# Substitutions in a nanobody modelled against a nucleotidyltransferase domain

The target is a polymerase beta nucleotidyltransferase domain-containing protein from uncultured Candidatus Thioglobus sp.

Target sequence, possibly one domain of the protein: MRISPEMRQYFKSACQNVEDKAFLFGSRANDSKRGGDIDVFILSNKHYDSDTVRTIRAKFMQKFGWQKLDLINWTFDEKNTFKDLVMDEAIEL

Starting nanobody, numbered sequentially along the chain: EVQLVESGGGLVQAGESLRLSCAASGSTSGIAVMGWYRQPPGKQREGVAAIYSGGSTNYAESVKGRFAISKANAKNTVYLQMNSLRPEDTAVYYCKVGQPGKEYWGQGTQVTVSS

Computed backbone of the complex, before any changes:
Amino acid sequence: MRISPEMRQYFKSACQNVEDKAFLFGSRANDSKRGGDIDVFILSNKHYDSDTVRTIRAKFMQKFGWQKLDLINWTFDEKNTFKDLVMDEAIEL
Amino acid sequence: EVQLVESGGGLVQAGESLRLSCAASGSTSGIAVMGWYRQPPGKQREGVAAIYSGGSTNYAESVKGRFAISKANAKNTVYLQMNSLRPEDTAVYYCKVGQPGKEYWGQGTQVTVSS
């Protein structure tokens, strides 16, 4: 996976609950691909409220400013076609 | 629908160990994750450790290497082994259980670590 240790730690600390998991997906999860957006999803038992997701994104931009972030929150159990597709390539942070 | 009963709290000296237990009863099918939170005096509740149905674990950085979470599936019970206890570990410890879209909390057990 192609993100800095500082970014990895940021997403781990951004999880709101100790049981939540963060994953990298997209081009940054594949070592054979170059750059691009940082694509992360967080799994939780319940959906985060929109203010929480917005705060995580805003603090990321303040700290790392030169990177575009796609941040998604899903629950562990929800069924979603896009979730199913990215899970095959996703790397747990 | 799920009831949680914590036990094992108490008063110990710094450096000692305690083992917490949390037994789940009721509608326990579909439990995906079990874990522990704590609330230190005058502070917000914080996550300590989690164990997933597949056996993988996660820990708060402040307890890594000192605390160990485990489970006994046949008993629907999760354990927290707390070693090398410090005064800053003093808190009410809560068990948490996650099912799809649902969360359940225990009533809490006090852990006090004296210097």

Every structure and binding outcome here comes from computation, and none is measured.

Candidate 1. With Y52K and E103Q, the predicted change in binding is a decrease. The substitutions put a positive charge in the binder's CDR2 loop and remove a negative one from CDR3. Neither version docks reliably, so no contact explains the difference, and the starting design remains the current lead.

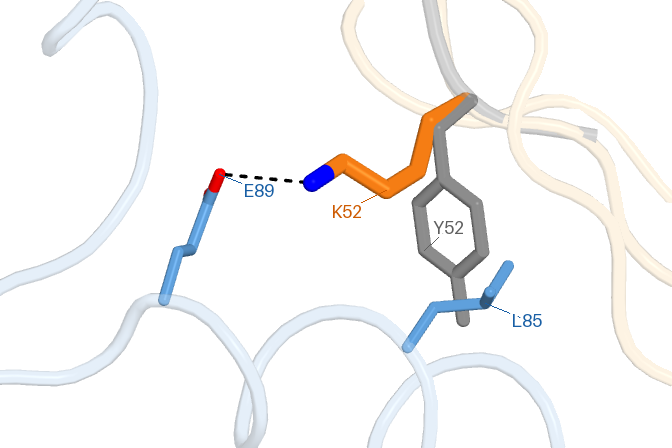
Y52K is shown near target Leu85 and Glu89, with the old binder overlaid on the new pose and, as in every close-up, the old side chain gray, the new one orange and target residues blue. Throughout, dashed lines are the polar contacts of just the one model drawn; the description keeps to bonds found in a majority of the models.

Candidate 2. As a result of A50S, Y52F and N58K, predicted affinity falls. CDR2 gains a hydroxyl at position 50, loses one at 52 and takes a positive charge at 58. The binding position stays uncertain, leaving the cause unclear.

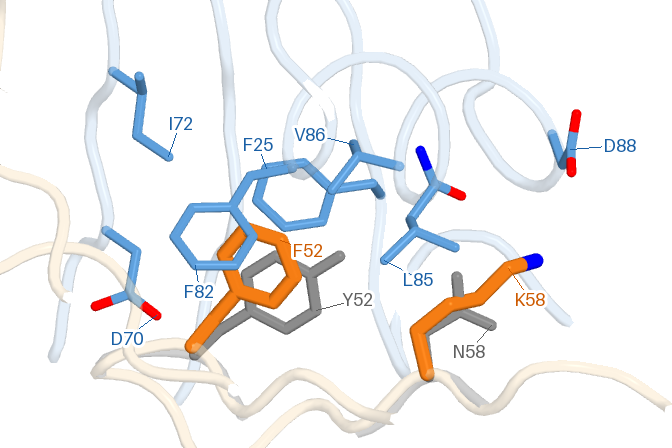
Y52F and N58K are shown with target Phe25, Phe82, Leu85 and Asp88, the old binder overlaid on the new pose.

Candidate 3. If Y59W is introduced, binding is expected to stay about the same. A larger aromatic ring at this CDR2 position does not settle the binder on the target, and Tyr59 is retained.

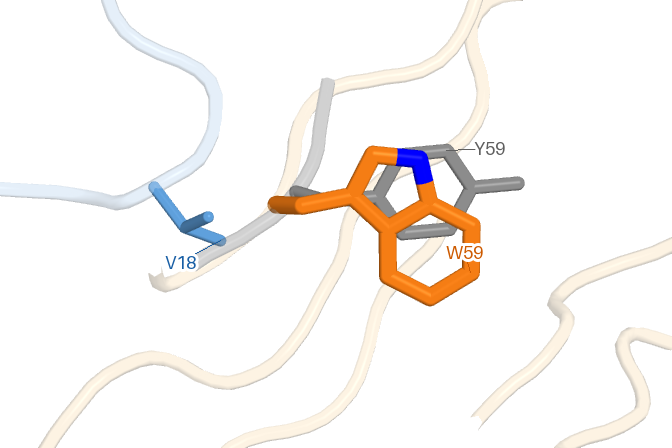
Y59W is shown with target Val18.

Candidate 4. For E103K, the predicted outcome is a loss of affinity. This isolated charge reversal suggests that CDR3 position 103 prefers an acid to a base, although there is no dependable structure to show why.

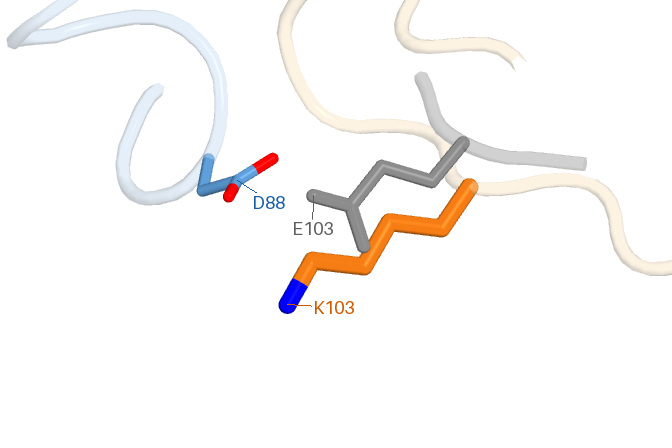
E103K is shown with target Asp88, the old binder overlaid on the new pose.

Candidate 5. Make A50L and Y52V, and modelled binding goes down. CDR2 gains hydrophobic bulk at position 50 and loses its ring at 52. The docking is still too uncertain to assign the loss to either.

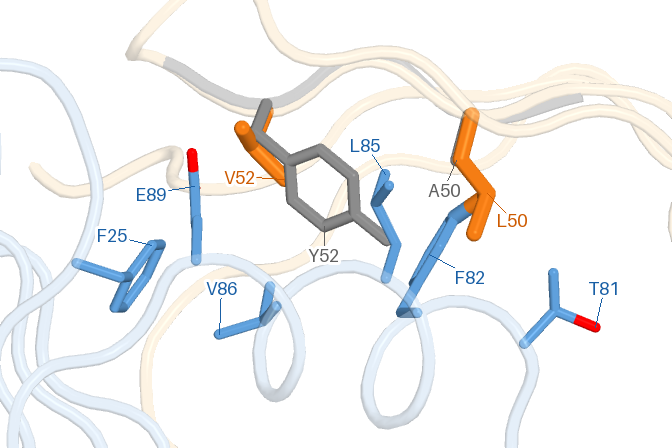
A50L and Y52V are shown with target Phe25, Phe82, Leu85 and Val86, the old binder overlaid on the new pose.

Candidate 6. Relative to the current lead, P100A, G101F and E103R give a poorer predicted binder. CDR3 loses a rigid proline and a flexible glycine, and its position 103 turns positive. The result echoes E103K, but three changes and no trustworthy contacts leave the reason open.

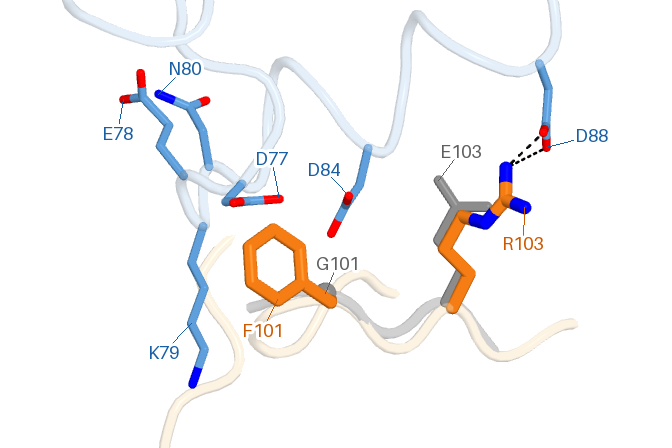
G101F and E103R are shown with target Asp77, Glu78, Asp84 and Asp88, the old binder overlaid on the new pose.

Candidate 7. For V33D, Y52D and G98T, the computed change in binding is a decrease. CDR1 and CDR2 each gain an acid, and CDR3 gains a branched side chain. No well-defined complex emerges to explain the result.

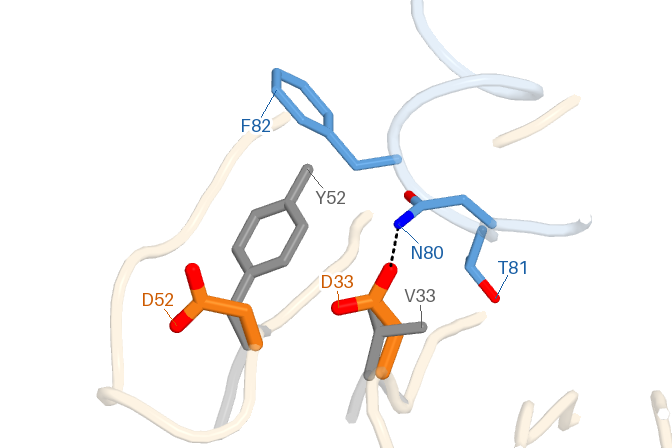
V33D and Y52D are shown with target Asn80, Thr81 and Phe82, the old binder overlaid on the new pose.

Candidate 8. As a result of Y52D, G98K and E103D, expected affinity declines. Two aspartates enter the binder together with a long, charged side chain in place of a CDR3 glycine. With the placement unresolved, their separate effects cannot be read.

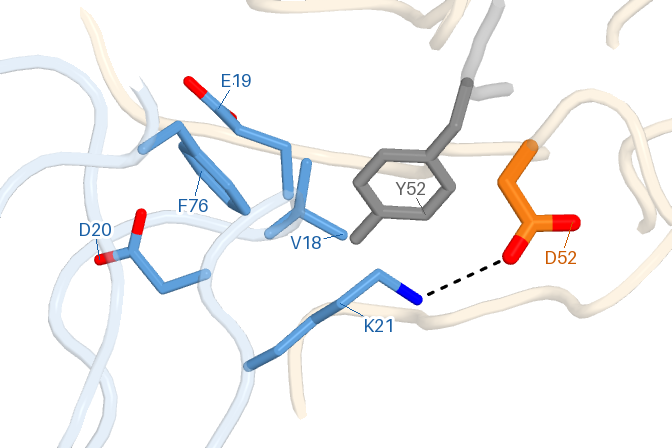
Y52D is shown with target Val18, Glu19, Asp20, Lys21 and Phe76.

Candidate 9. If A32H, P100N and E103D are introduced, binding is predicted to improve. A defined complex now appears. In CDR1, His32 rests against the target's Phe76. In CDR3, the backbone of Asn100 hydrogen-bonds to target Asp77, plausibly helped by the backbone NH and flexibility that proline lacks. The binder's Asp103 hydrogen-bonds to target Asn45 and lies against Lys46, though it is also near the like-charged Glu19. No single substitution can take the credit, and all three pass into the current lead.

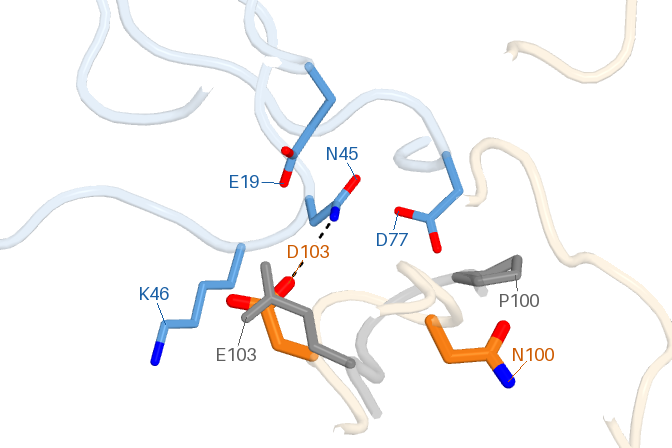
E103D and P100N are shown with target Glu19, Asn45, Lys46 and Asp77.

Candidate 10. For G98S, N100R and G101N, the prediction is a loss of affinity. In the current lead, Gly98 grazes target Asn45, while Asn100 and Gly101 both make backbone hydrogen bonds to target Asp77. The variant no longer docks reliably. Glycines permit turns that other residues resist, so replacing two may disturb the loop's shape.

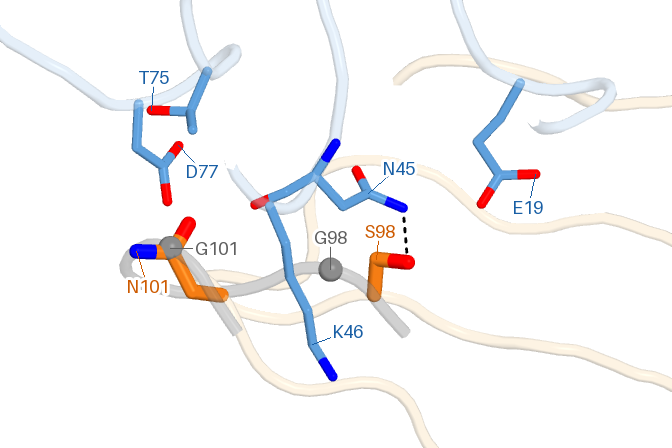
G101N and G98S are shown with target Glu19, Asn45, Lys46, Thr75 and Asp77.

Candidate 11. Make G30S and Y52D, and predicted binding goes up sharply. The binder's Tyr52 lay against target Glu19, Lys21 and Phe76 and hydrogen-bonded to the Glu19 backbone. Asp52 instead sits against Lys21 and forms a salt bridge with it. In CDR1, Ser30 adds only a glancing contact with target Asp77.

The gain comes despite three losses elsewhere: the hydrogen bonds from binder Tyr37 to the target's Val18 backbone and from binder Gly101 to Asp77, and the contact of binder Lys96 with Glu19. The salt bridge is the likelier cause, but it is not tested alone. Y52D also appears in candidates 7 and 8, so any benefit seems to depend on the rest of the binder. Both substitutions join the current lead.

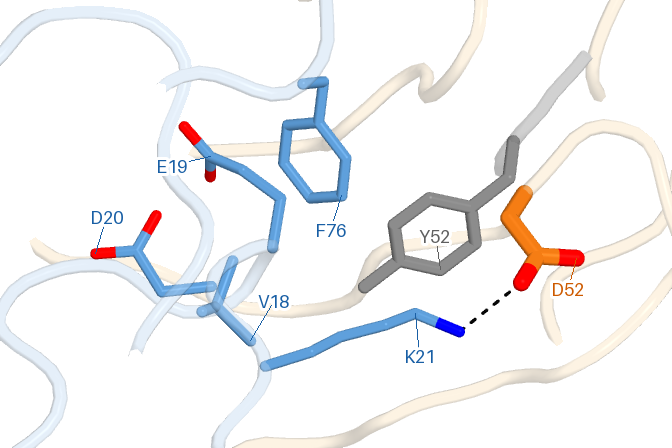
Y52D is shown with target Val18, Glu19, Asp20, Lys21 and Phe76.

Candidate 12. Relative to the current lead, S56I and N100D give a much poorer predicted binder. Ser56 in CDR2 only brushed target Lys21, and Asn100 made the backbone bond to target Asp77. The defined complex is lost. An acid beside Asp77 may be repelled, though the bulkier Ile56 could also contribute.

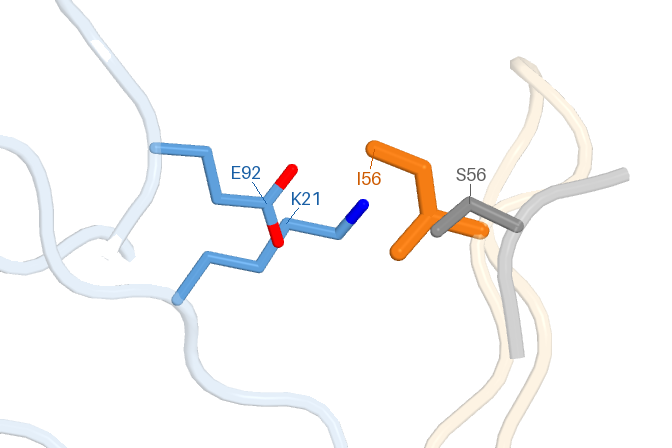
S56I is shown with target Lys21 and Glu92, the variant overlaid on the earlier design's pose.

Candidate 13. With A50P, N100F and G101N, the computed change in binding is a large decrease. The binder's Ala50 fitted against target Val18 and Glu19, Asn100 bonded to Asp77, and Gly101 skimmed Asn45, Lys46 and Asp77. No reliable placement survives. Proline may distort the CDR2 strand, and the larger residues may crowd the CDR3 turn.

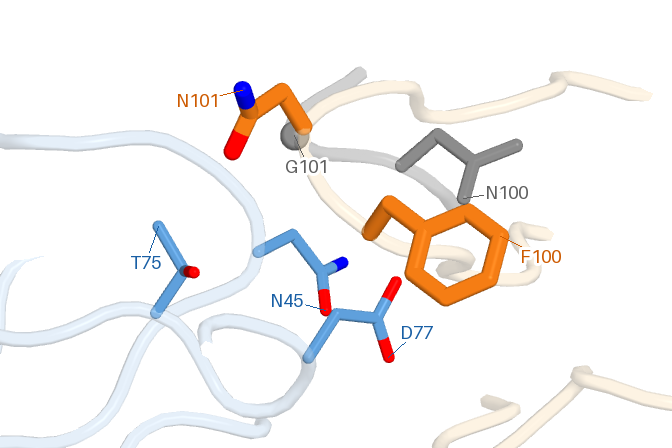
N100F and G101N are shown with target Asn45, Thr75 and Asp77, the variant overlaid on the earlier design's pose.

Candidate 14. As a result of M34W, predicted affinity increases. Neither side chain at this CDR1 position makes a consistent contact with the target, so the interface offers no direct explanation. The position usually faces a nanobody's core, where tryptophan might steady the loop carrying His32 and Val33. Trp34 is carried into the current lead.

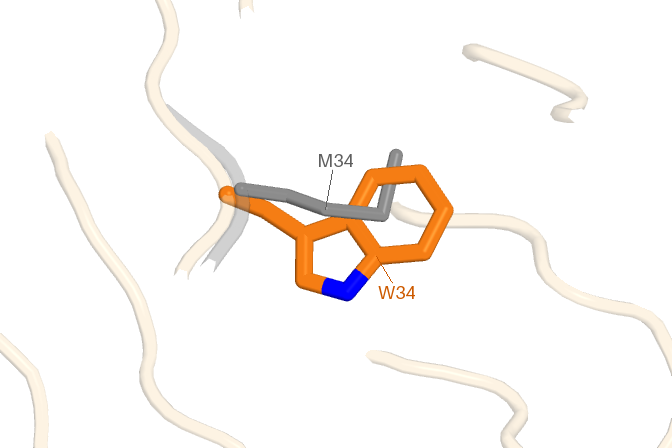
M34W is shown with no target residue near enough to draw.

Candidate 15. If V33K is introduced, binding is expected to weaken greatly. The binder's Val33 nestles against target Glu19 and Phe76, and with lysine the docking becomes uncertain. A nearby acid evidently does not guarantee a place for a base: this spot beside an aromatic ring appears to need a compact, nonpolar side chain.

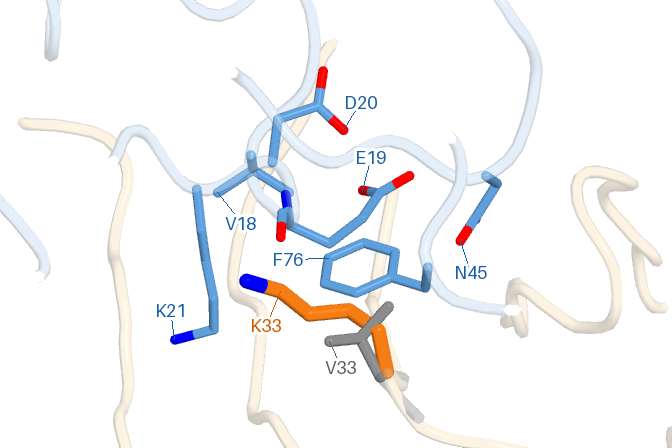
V33K is shown with target Val18, Glu19, Lys21 and Phe76, the variant overlaid on the earlier design's pose.

Candidate 16. For G98S and K102N, the predicted outcome is a large loss of affinity. Where Gly98 grazed target Asn45, Ser98 presses against it and adds a hydrogen bond. Asn102, however, gives up the light contacts of Lys102 with target Asn45 and Lys46. The binder's His32 also loses contact with Asp77, and its Asp103 with Lys46. The new bond may come at the price of shifting the loops.

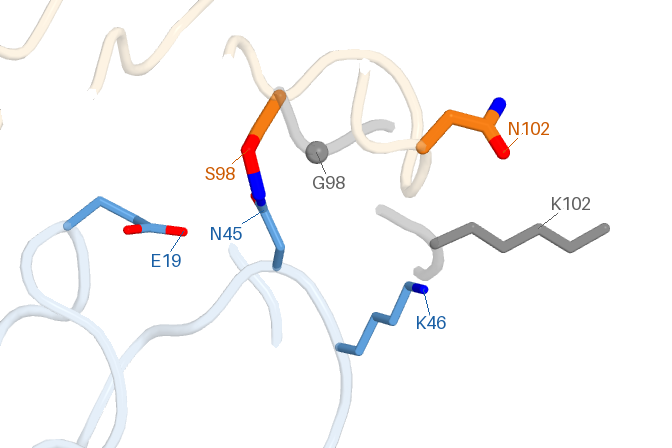
G98S and K102N are shown with target Glu19, Asn45 and Lys46.

Candidate 17. Make S30R, D52Y and G101E, and modelled binding goes down. Tyr52 regains its backbone hydrogen bond to target Glu19 and lies against Glu19 and Lys21, but the salt bridge is gone. Glu101 hydrogen-bonds to target Thr75 and, through its backbone, to Asp77, while His32 trades close packing with Asp77 for a hydrogen bond. Two like-charge pairs also appear: binder Arg30 with target Lys79, and binder Glu101 with target Glu78. Poorer charge matching plausibly outweighs the added bonds.

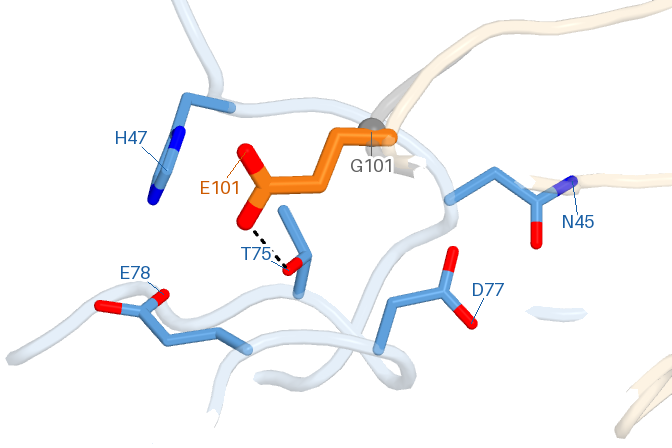
G101E is shown with target Asn45, His47, Thr75, Asp77 and Glu78.

Candidate 18. Relative to the current lead, S30H and D103I give a far poorer predicted binder. His30, like the serine, makes only slight contact with target Asp77. Ile103 keeps the contact with target Lys46 and removes the like-charge pairing with Glu19, but it cannot hydrogen-bond to Asn45. Gains elsewhere, a hydrogen bond from binder His32 to Asp77 and a contact from binder Lys96 to Glu19, do not compensate. The likely inference is that an acid beside Asn45 and Lys46 is worth some repulsion.

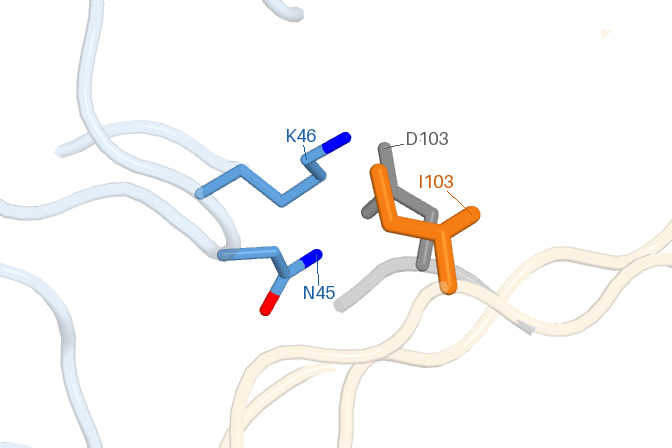
D103I is shown with target Asn45 and Lys46.

The best design overall is candidate 14, which carries G30S, A32H, M34W, Y52D, P100N and E103D. It has a well-defined modelled interface and is predicted to bind far better than the starting nanobody.

Final sequence: EVQLVESGGGLVQAGESLRLSCAASGSTSSIHVWGWYRQPPGKQREGVAAIDSGGSTNYAESVKGRFAISKANAKNTVYLQMNSLRPEDTAVYYCKVGQNGKDYWGQGTQVTVSS

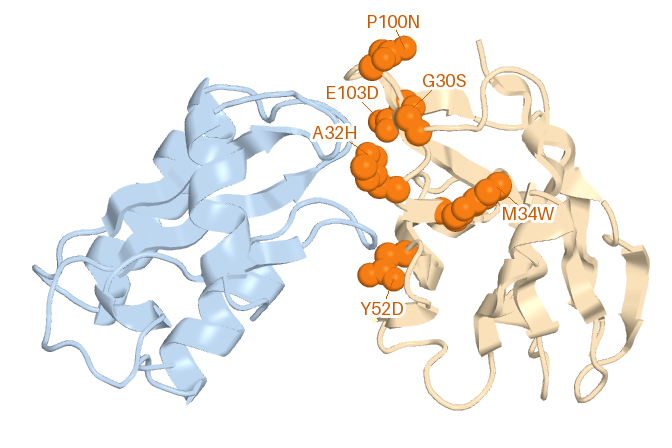
The whole final complex is shown with the target pale blue, the binder pale orange and the side chains that differ from the start as orange spheres.

The predictions favor a binder that joins three patches of this target. At the target's Val18, Glu19 and Lys21, they favor a small Ala50 for close fit and an acidic Asp52 to pair with Lys21. The binder's Lys96 forms a salt bridge with Glu19, framework Tyr37 hydrogen-bonds to it, and Asn58 bonds to the Val18 backbone, although none of these three is varied alone.

At the target's Phe76 and Asp77, the predictions favor the ring of His32, a compact nonpolar Val33 and a neutral Asn100 whose backbone can reach Asp77. Trp34 appears to help indirectly. At the target's Asn45 and Lys46, they favor a short, hydrogen-bonding acid at binder position 103.

The predictions argue against lysine at binder position 33 and, less firmly because the changes come in groups, against replacing Gly98 or Gly101, placing a charged or bulky residue at 100, making 103 hydrophobic, or adding like charges near target Glu78 and Lys79. Extra hydrogen bonds do not improve predicted binding here when they come with poorer charge matching or lost contacts in the loops.